Mutating a minibinder against a DUF4440 domain-containing protein

The target was a DUF4440 domain-containing protein from Rhodobacterales, represented by this sequence, which may cover just one domain: MIYEQYAEAWDTQNADLLGSLCHPNLEMIMHSSGTVVSKAEYIERLGPMMQKIKPENRRCLYENEDVLIMHFLIPFPNGTKDAVLYYIQKENGLMRRIETGSTPLNKG

Its binding site spanned helices, strands and loops. The starting binder was a miniprotein of 88 residues: SKYYSAEERREARFFERMGFTNAEVIEMLKRRRERKAGELSEEDFRRISEFIAVLEKNPDEEISEENIYALIELARKAFGPGYFSTFQ

Predicted starting complex, target first:
């Protein structure tokens, strides 16, 4: 079960902890393009973002040995927010494949 | 004249929402340049380095809209599309 460690990584802005939750062969699926992003690229992209954003209203919708599904809000520094749904497939207790979708909550 | 795709405008909007300073963008570019050094052409390596030098002139300022779009074009050429899209 990795939900609480994932939450801790974001709440403490700890990219190394987040990386420790990732399977070496992680595939992050970019929802809009279908592009597959590797573990190294995922952590590289999220590191700067983690320093400026702390997710809000995080909920674990479901978790077992194979799957973690969660929902949260991303409050951007400019005051706007997105709602995010994360579908995570696990292998050996680590994030192996991530699919996500987001919805803007405010236009302004 | 410049014409930007819907995807490029989406990436620029994400970047604007984040409010990165030029110094933060420089750090991101330096890390990516290092990681991709074996894959970058000499021309792309040079263009990244020149863009970093432009940003270094005012490191504490928030990156301008003009420079966000320049960054997106540079990144698409050197690193591939969608480099600055996260959660989208």
């Amino acid at each position: 079960m990795i939900y609480e460690q994932y939450a801790e990584a974001w709440d403490t802005q700890n990219a190394d902890l987040l990386g420790s939750l990732c399977h070496p062969n992680l595939e992050m699926i970019m929802h809009s393009s279908g592009t597959v992003v590797s573990k190294a690229e995922y952590i590289e992209r999220l590191g700067p973002m983690m320093q400026k954003i702390k997710p809000e209203n995080r909920r674990c919708l479901y978790e077992n040995e194979d799957v973690l599904i969660m929902h949260f809000l991303i409050p951007f520094p400019n005051g706007t927010k997105d709602a995010v749904l994360y579908y995570i497939q696990k292998e050996n207790g680590l994030m192996r494949r991530i699919e996500t979708g987001s919805t803007p909550l405010n236009k302004g | 004249s410049k014409y930007y795709s819907a995807e490029e405008r989406r990436e620029a909007r994400f970047f604007e929402r984040m409010g990165f300073t030029n110094a933060e963008v420089i750090e991101m570019l330096k890390r990516r340049r290092e990681r991709k050094a074996g894959e970058l052409s000499e021309e792309d390596f040079r263009r990244i380095s020149e863009f970093i030098a432009v940003l270094e002139k005012n490191p504490d300022e928030e990156i301008s809209e003009e420079n966000i779009y320049a960054l997106i074009e540079l990144a698409r050429k050197a690193f591939g599309p969608g480099y600055f899209s996260t959660f989208q």

All structures and binding outcomes here were computed, and none was measured in an experiment.

On the target, a hydrophobic surface including L46, P48, M49, I74 and F76 was accompanied by charged residues such as E41, E44, R45, K52 and D82. The binder met this site with its first two helices, the loop between them and its C-terminal tail. Each candidate was made from the running best, initially the starting design, and compared with it.

The first candidate carried G19→P/T86→L. Binder G19, in the loop between the helices, had only grazed target K52, while T86 in the tail had rested against target L46 and M49. Predicted binding was reduced, and the pair was dropped. P19 made a backbone hydrogen bond to K52, and L86 contacted target M28, M30, R45 and L46. However, binder F14 lost target F76, and binder Y83 and S85 lost backbone hydrogen bonds to R45. Those losses may have outweighed the gains, but neither mutation could be blamed alone.

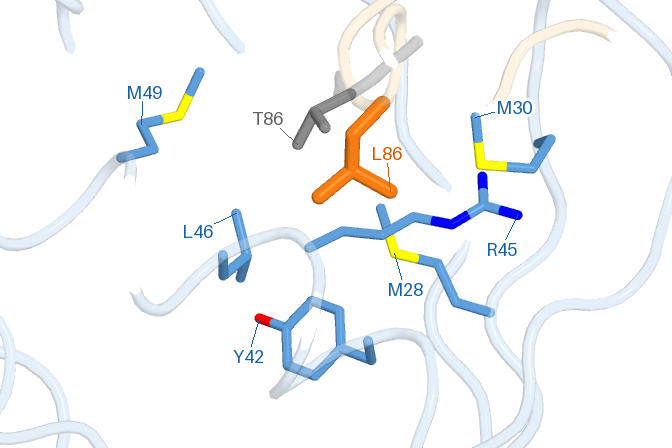
T86→L is shown with target M28, M30, Y42, R45, L46 and M49, with the old side chain gray, the new one orange and target residues blue. In every panel, a dashed line is a polar contact in that particular model; some don't hold up in repeat predictions, and the text doesn't count them.

Next came R17→E in the binder's first helix. The arginine had lain against target F76 and N78, hydrogen-bonded to T80 and formed a salt bridge with D82. This candidate ranked below the running best in predicted binding and was set aside. Glutamate kept the packing and a backbone hydrogen bond with N78, but lost the T80 bond and put a negative charge near D82, probably turning attraction into repulsion.

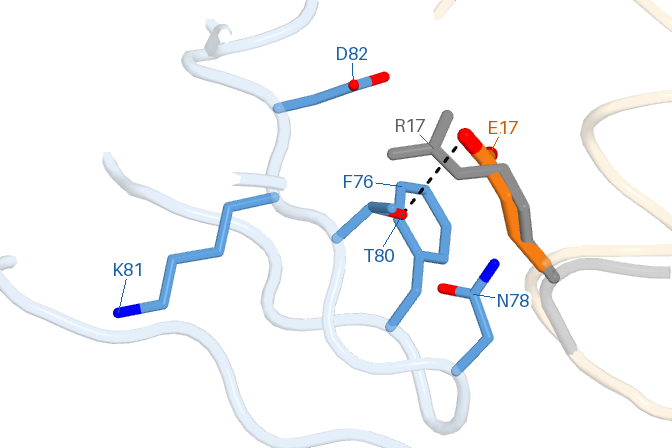
R17→E is shown with target F76, N78, T80, K81 and D82.

F20→W enlarged a binder loop residue that had leaned on target P48 and K52. In this binder, it did not appreciably alter predicted binding, so F20 stayed. Tryptophan kept both contacts and also reached target M49, apparently too small an addition to matter alone.

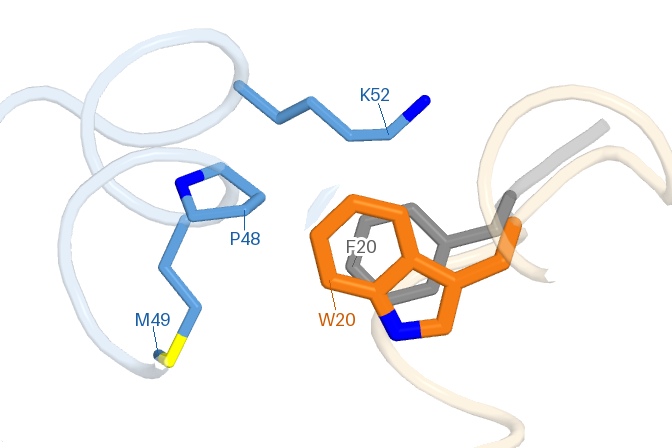
F20→W is shown with target P48, M49 and K52.

G19→I put a branched hydrophobic side chain where glycine had scarcely met target K52. It strengthened modelled binding and became part of the running best. I19 made a backbone hydrogen bond to K52 and settled against target P77 and N78. Covering that surface plausibly outweighed the loss of the backbone hydrogen bonds from binder Y83 and S85 to target R45.

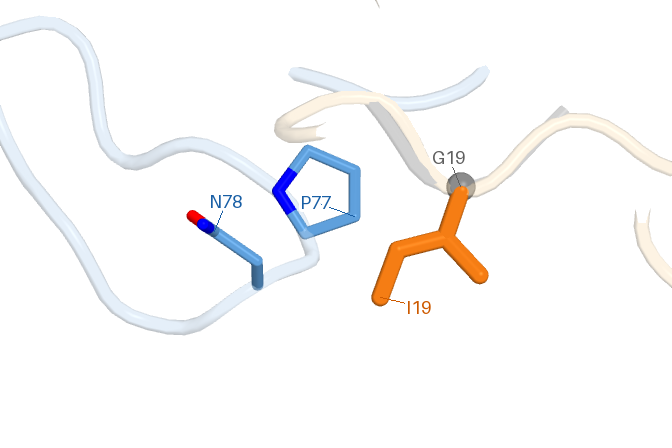
G19→I is shown with target P77 and N78.

I19→V then trimmed one carbon from the side chain lying on target P77 and N78. The swap was predicted to leave an about equally good binder, and isoleucine was retained. Valine preserved the packing and the K52 hydrogen bond, suggesting that the extra carbon mattered little.

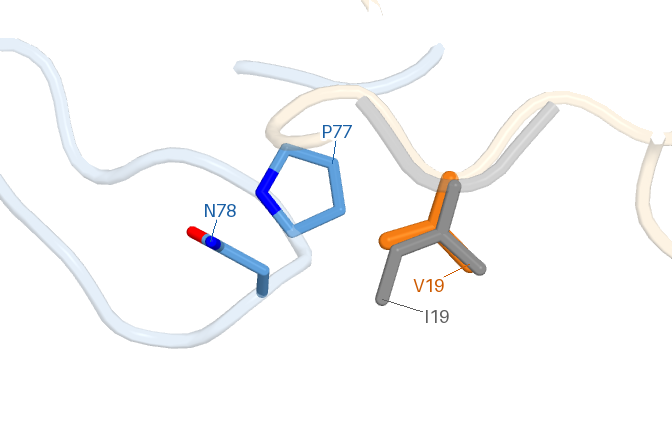
I19→V is shown with target P77 and N78.

Y83→M replaced a tail tyrosine that, in the running best, had rested on target R45. Computed binding improved, and the mutation was carried forward. Methionine itself hardly touched R45, but binder S85 regained its backbone hydrogen bond to that residue, binder T86 packed against it, and binder F87 contacted target V84. The benefit may therefore have come from letting the rest of the tail settle.

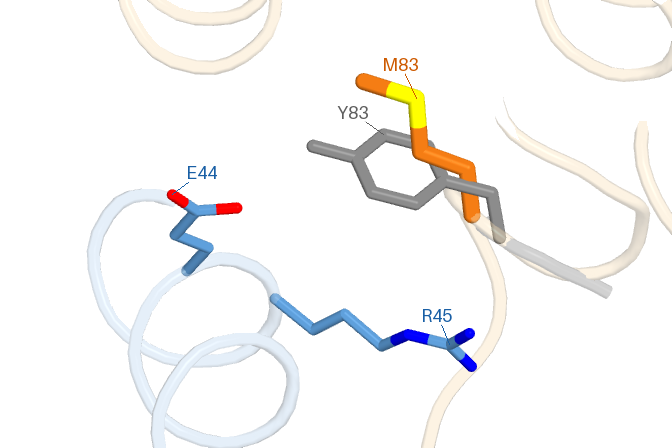
Y83→M is shown with target E44 and R45.

F87→L altered a tail residue that had nestled among target W10, M49, F72, I74, V84 and Y86, with a backbone hydrogen bond to S102. The candidate fell below the running best as a predicted binder and was discarded. Leucine reached only M49, I74 and Y86, and its binder neighbors S85, T86 and Q88 each lost an interaction. The aromatic ring probably both filled the pocket and steadied the tail.

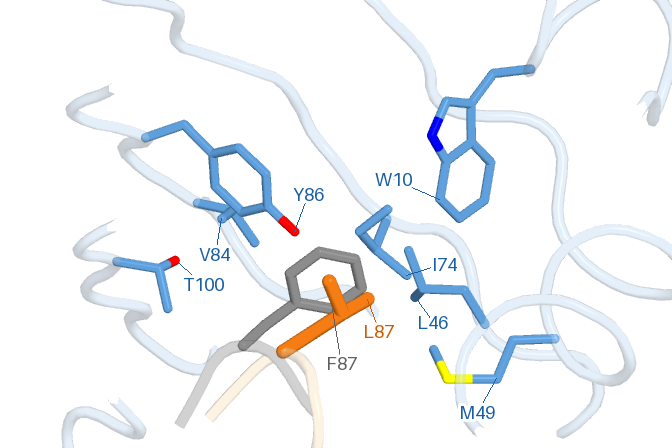
F87→L is shown with target W10, L46, M49, I74, V84, Y86 and T100.

The next candidate combined F20→W/T86→M. Binder F20 had touched target P48 and K52, and T86 had touched target R45, L46 and M49. Together the mutations boosted predicted binding, and both joined the running best. W20 added M49, M86 extended its contacts to target M28 and Y42, and binder M18 gained a backbone hydrogen bond to K52. Because F20→W had been neutral earlier, methionine's longer hydrophobic reach was a plausible explanation, but T86→M was never tried alone and the two may have cooperated.

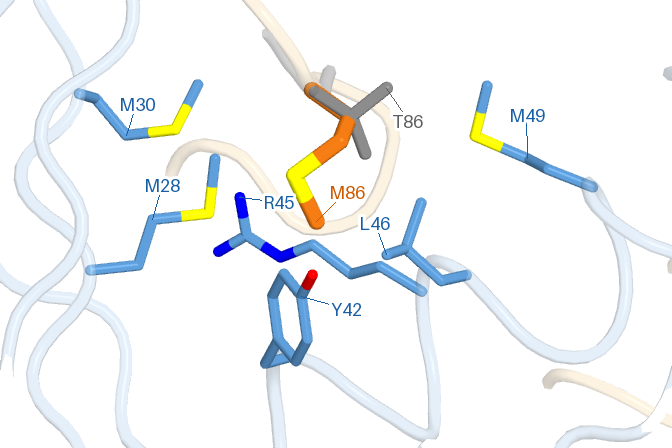
T86→M is shown with target M28, M30, Y42, R45, L46 and M49.

E7→D shortened an acidic residue in the binder's first helix that had no persistent target contact. Modelled binding was essentially unchanged, and E7 stayed. Aspartate made no lasting contact either, as seemed reasonable for a conservative mutation outside the interface.

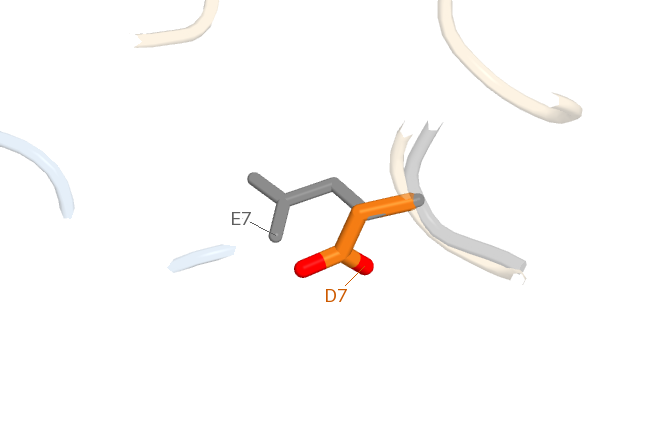
E7→D is shown, with no target residue near enough to draw.

R31→A removed most of a side chain in the binder's second helix that had only brushed target E44 and P48. The candidate ranked alongside the running best in predicted binding and was not adopted. Alanine just grazed E44, and the arginine's charge had apparently contributed little.

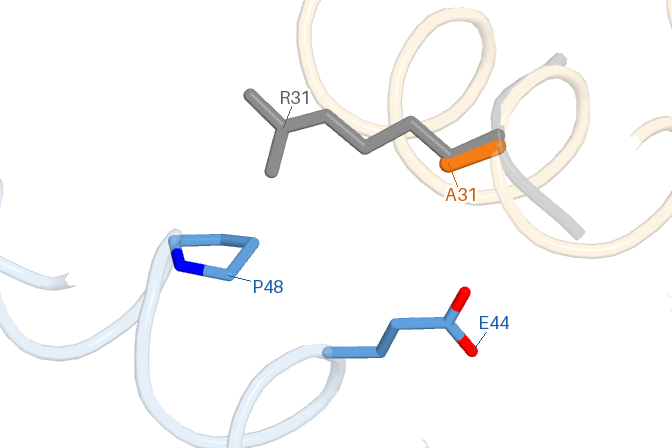
R31→A is shown with target E44 and P48.

R31→M replaced the same lightly engaged arginine with a long, uncharged side chain. It did not noticeably alter computed binding, so R31 remained. Methionine packed against target E44, but a nonpolar contact with an acidic residue presumably offered little.

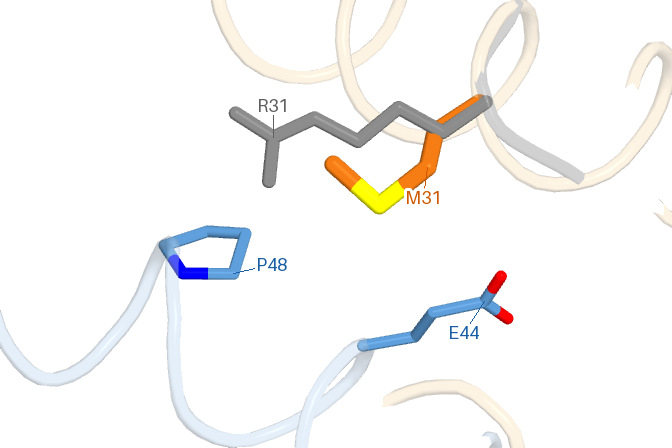
R31→M is shown with target E44 and P48.

M18→W changed a residue in the binder's first helix that had sat among target M49, K52, I53, F76 and P77. It greatly weakened predicted binding and was rejected. Tryptophan touched the same residues, but the backbone hydrogen bond to K52 disappeared, binder S85 lost its bond to target R45, and binder F87 lost target V84. The rigid, bulky ring likely fitted poorly where flexible methionine had been, disturbing even the tail.

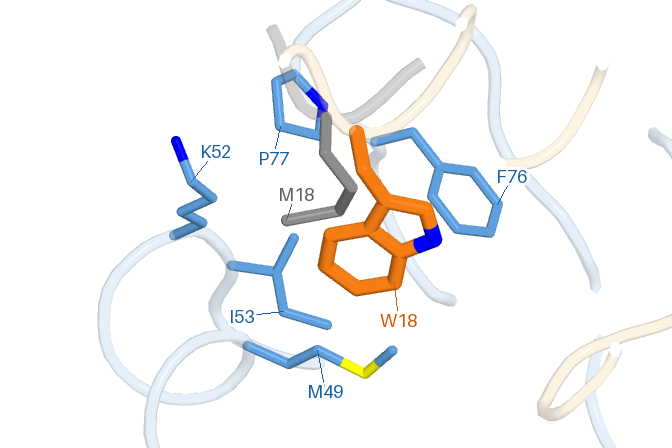
M18→W is shown with target M49, K52, I53, F76 and P77.

R17→Y put an aromatic ring in place of the arginine that had bonded to target T80 and D82. The swap was predicted to leave a weaker binder, and R17 was kept. Tyrosine maintained the contacts with target F76 and N78, but not those with T80 or D82. Since neutral and acidic replacements both fared worse, arginine's polar interactions seemed valuable in themselves.

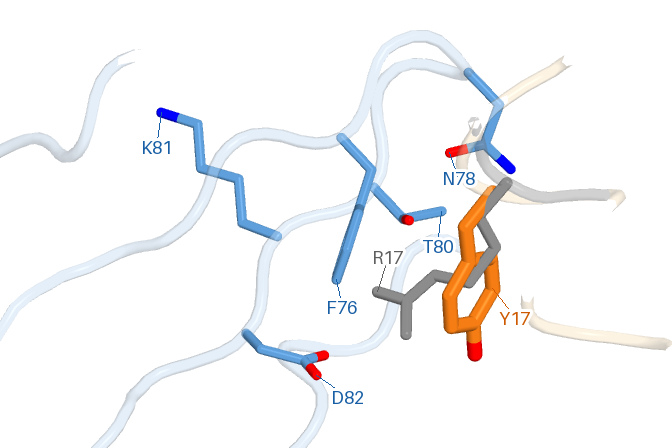
R17→Y is shown with target F76, N78, T80, K81 and D82.

E24→M changed a glutamate in the binder's second helix that had packed against target K52 and formed a salt bridge with it. Predicted binding was sharply reduced, and the mutation was dropped. The binder could not be placed reliably on the target, so there were no new contacts to interpret. Loss of the charge pair was a likely cause.

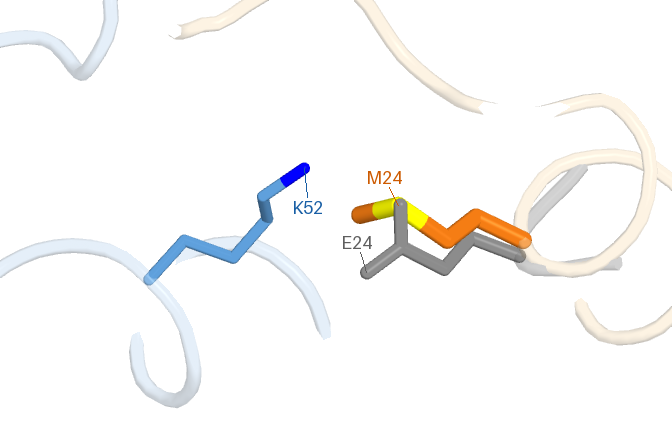
E24→M is shown with target K52, with the variant superimposed on the running best's pose.

E24→W exchanged that same partner of target K52 for a large aromatic residue. This candidate ranked far below the running best in modelled binding, so E24 stayed. Again, no trustworthy bound arrangement emerged. Similar results from two differently shaped, uncharged side chains pointed toward the missing salt bridge.

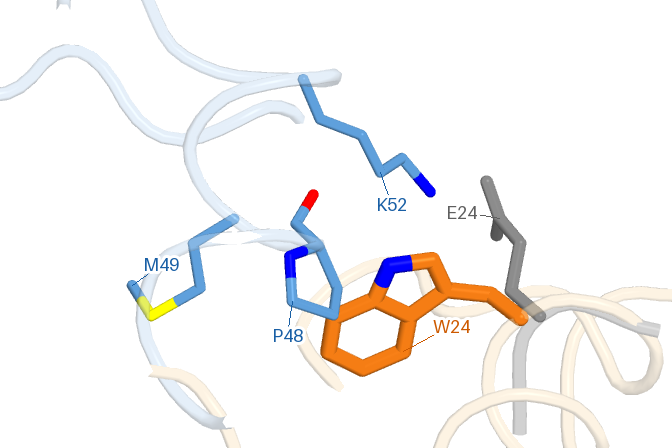
E24→W is shown with target P48, M49 and K52, with the variant superimposed on the running best's pose.

M83→Y restored the original tail residue where methionine had only skimmed target E41 and R45. In this binder, it reduced predicted binding, and M83 was retained. Tyrosine hydrogen-bonded to target E44 and lay against R45, yet binder M18 lost target P77, and binder R35 lost its packing with target A40 and its salt bridge with E41. As in the earlier comparison, tyrosine's own contacts seemed to come at the expense of fit elsewhere.

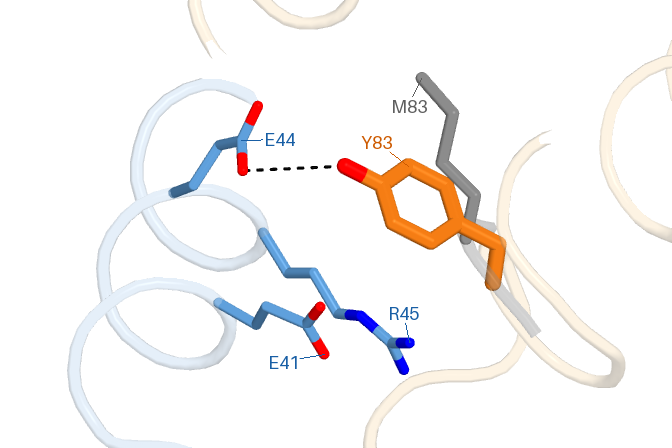
M83→Y is shown with target E41, E44 and R45.

The overall best design carried G19→I/F20→W/Y83→M/T86→M. It had a confidently modelled interface and ranked far above the start in predicted binding. Its sequence was: SKYYSAEERREARFFERMIWTNAEVIEMLKRRRERKAGELSEEDFRRISEFIAVLEKNPDEEISEENIYALIELARKAFGPGMFSMFQ

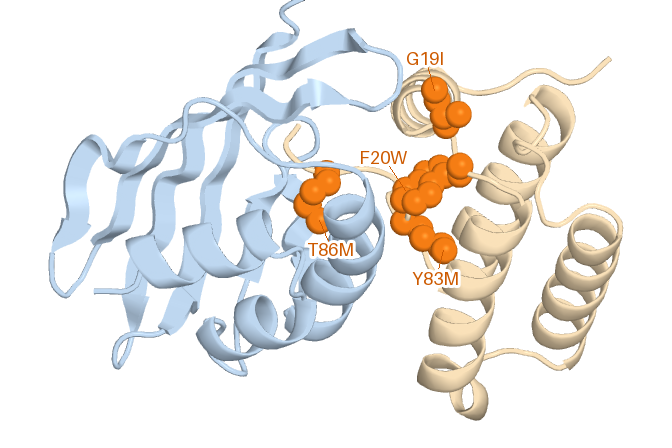
The whole final complex is shown with the target pale blue, the binder pale orange and side chains that differ from the start as orange spheres.

Against this target, the predictions favored hydrophobic side chains matched to the available space. On the binder, that meant flexible M18 against target M49, I53 and F76, aromatic F87 in the pocket around target W10, I74 and V84, and isoleucine or valine at position 19 over target P77 and N78. Binder W20 and M86 were favored as a pair, and methionine was preferred to tyrosine at position 83, apparently for indirect reasons. Binder positions 7 and 31 were indifferent to the mutations tried.

The predictions also favored keeping two charge pairs, binder R17 with target D82 and especially binder E24 with target K52. They argued against removing either charge, putting a bulky ring at position 18 or shrinking the side chain at position 87.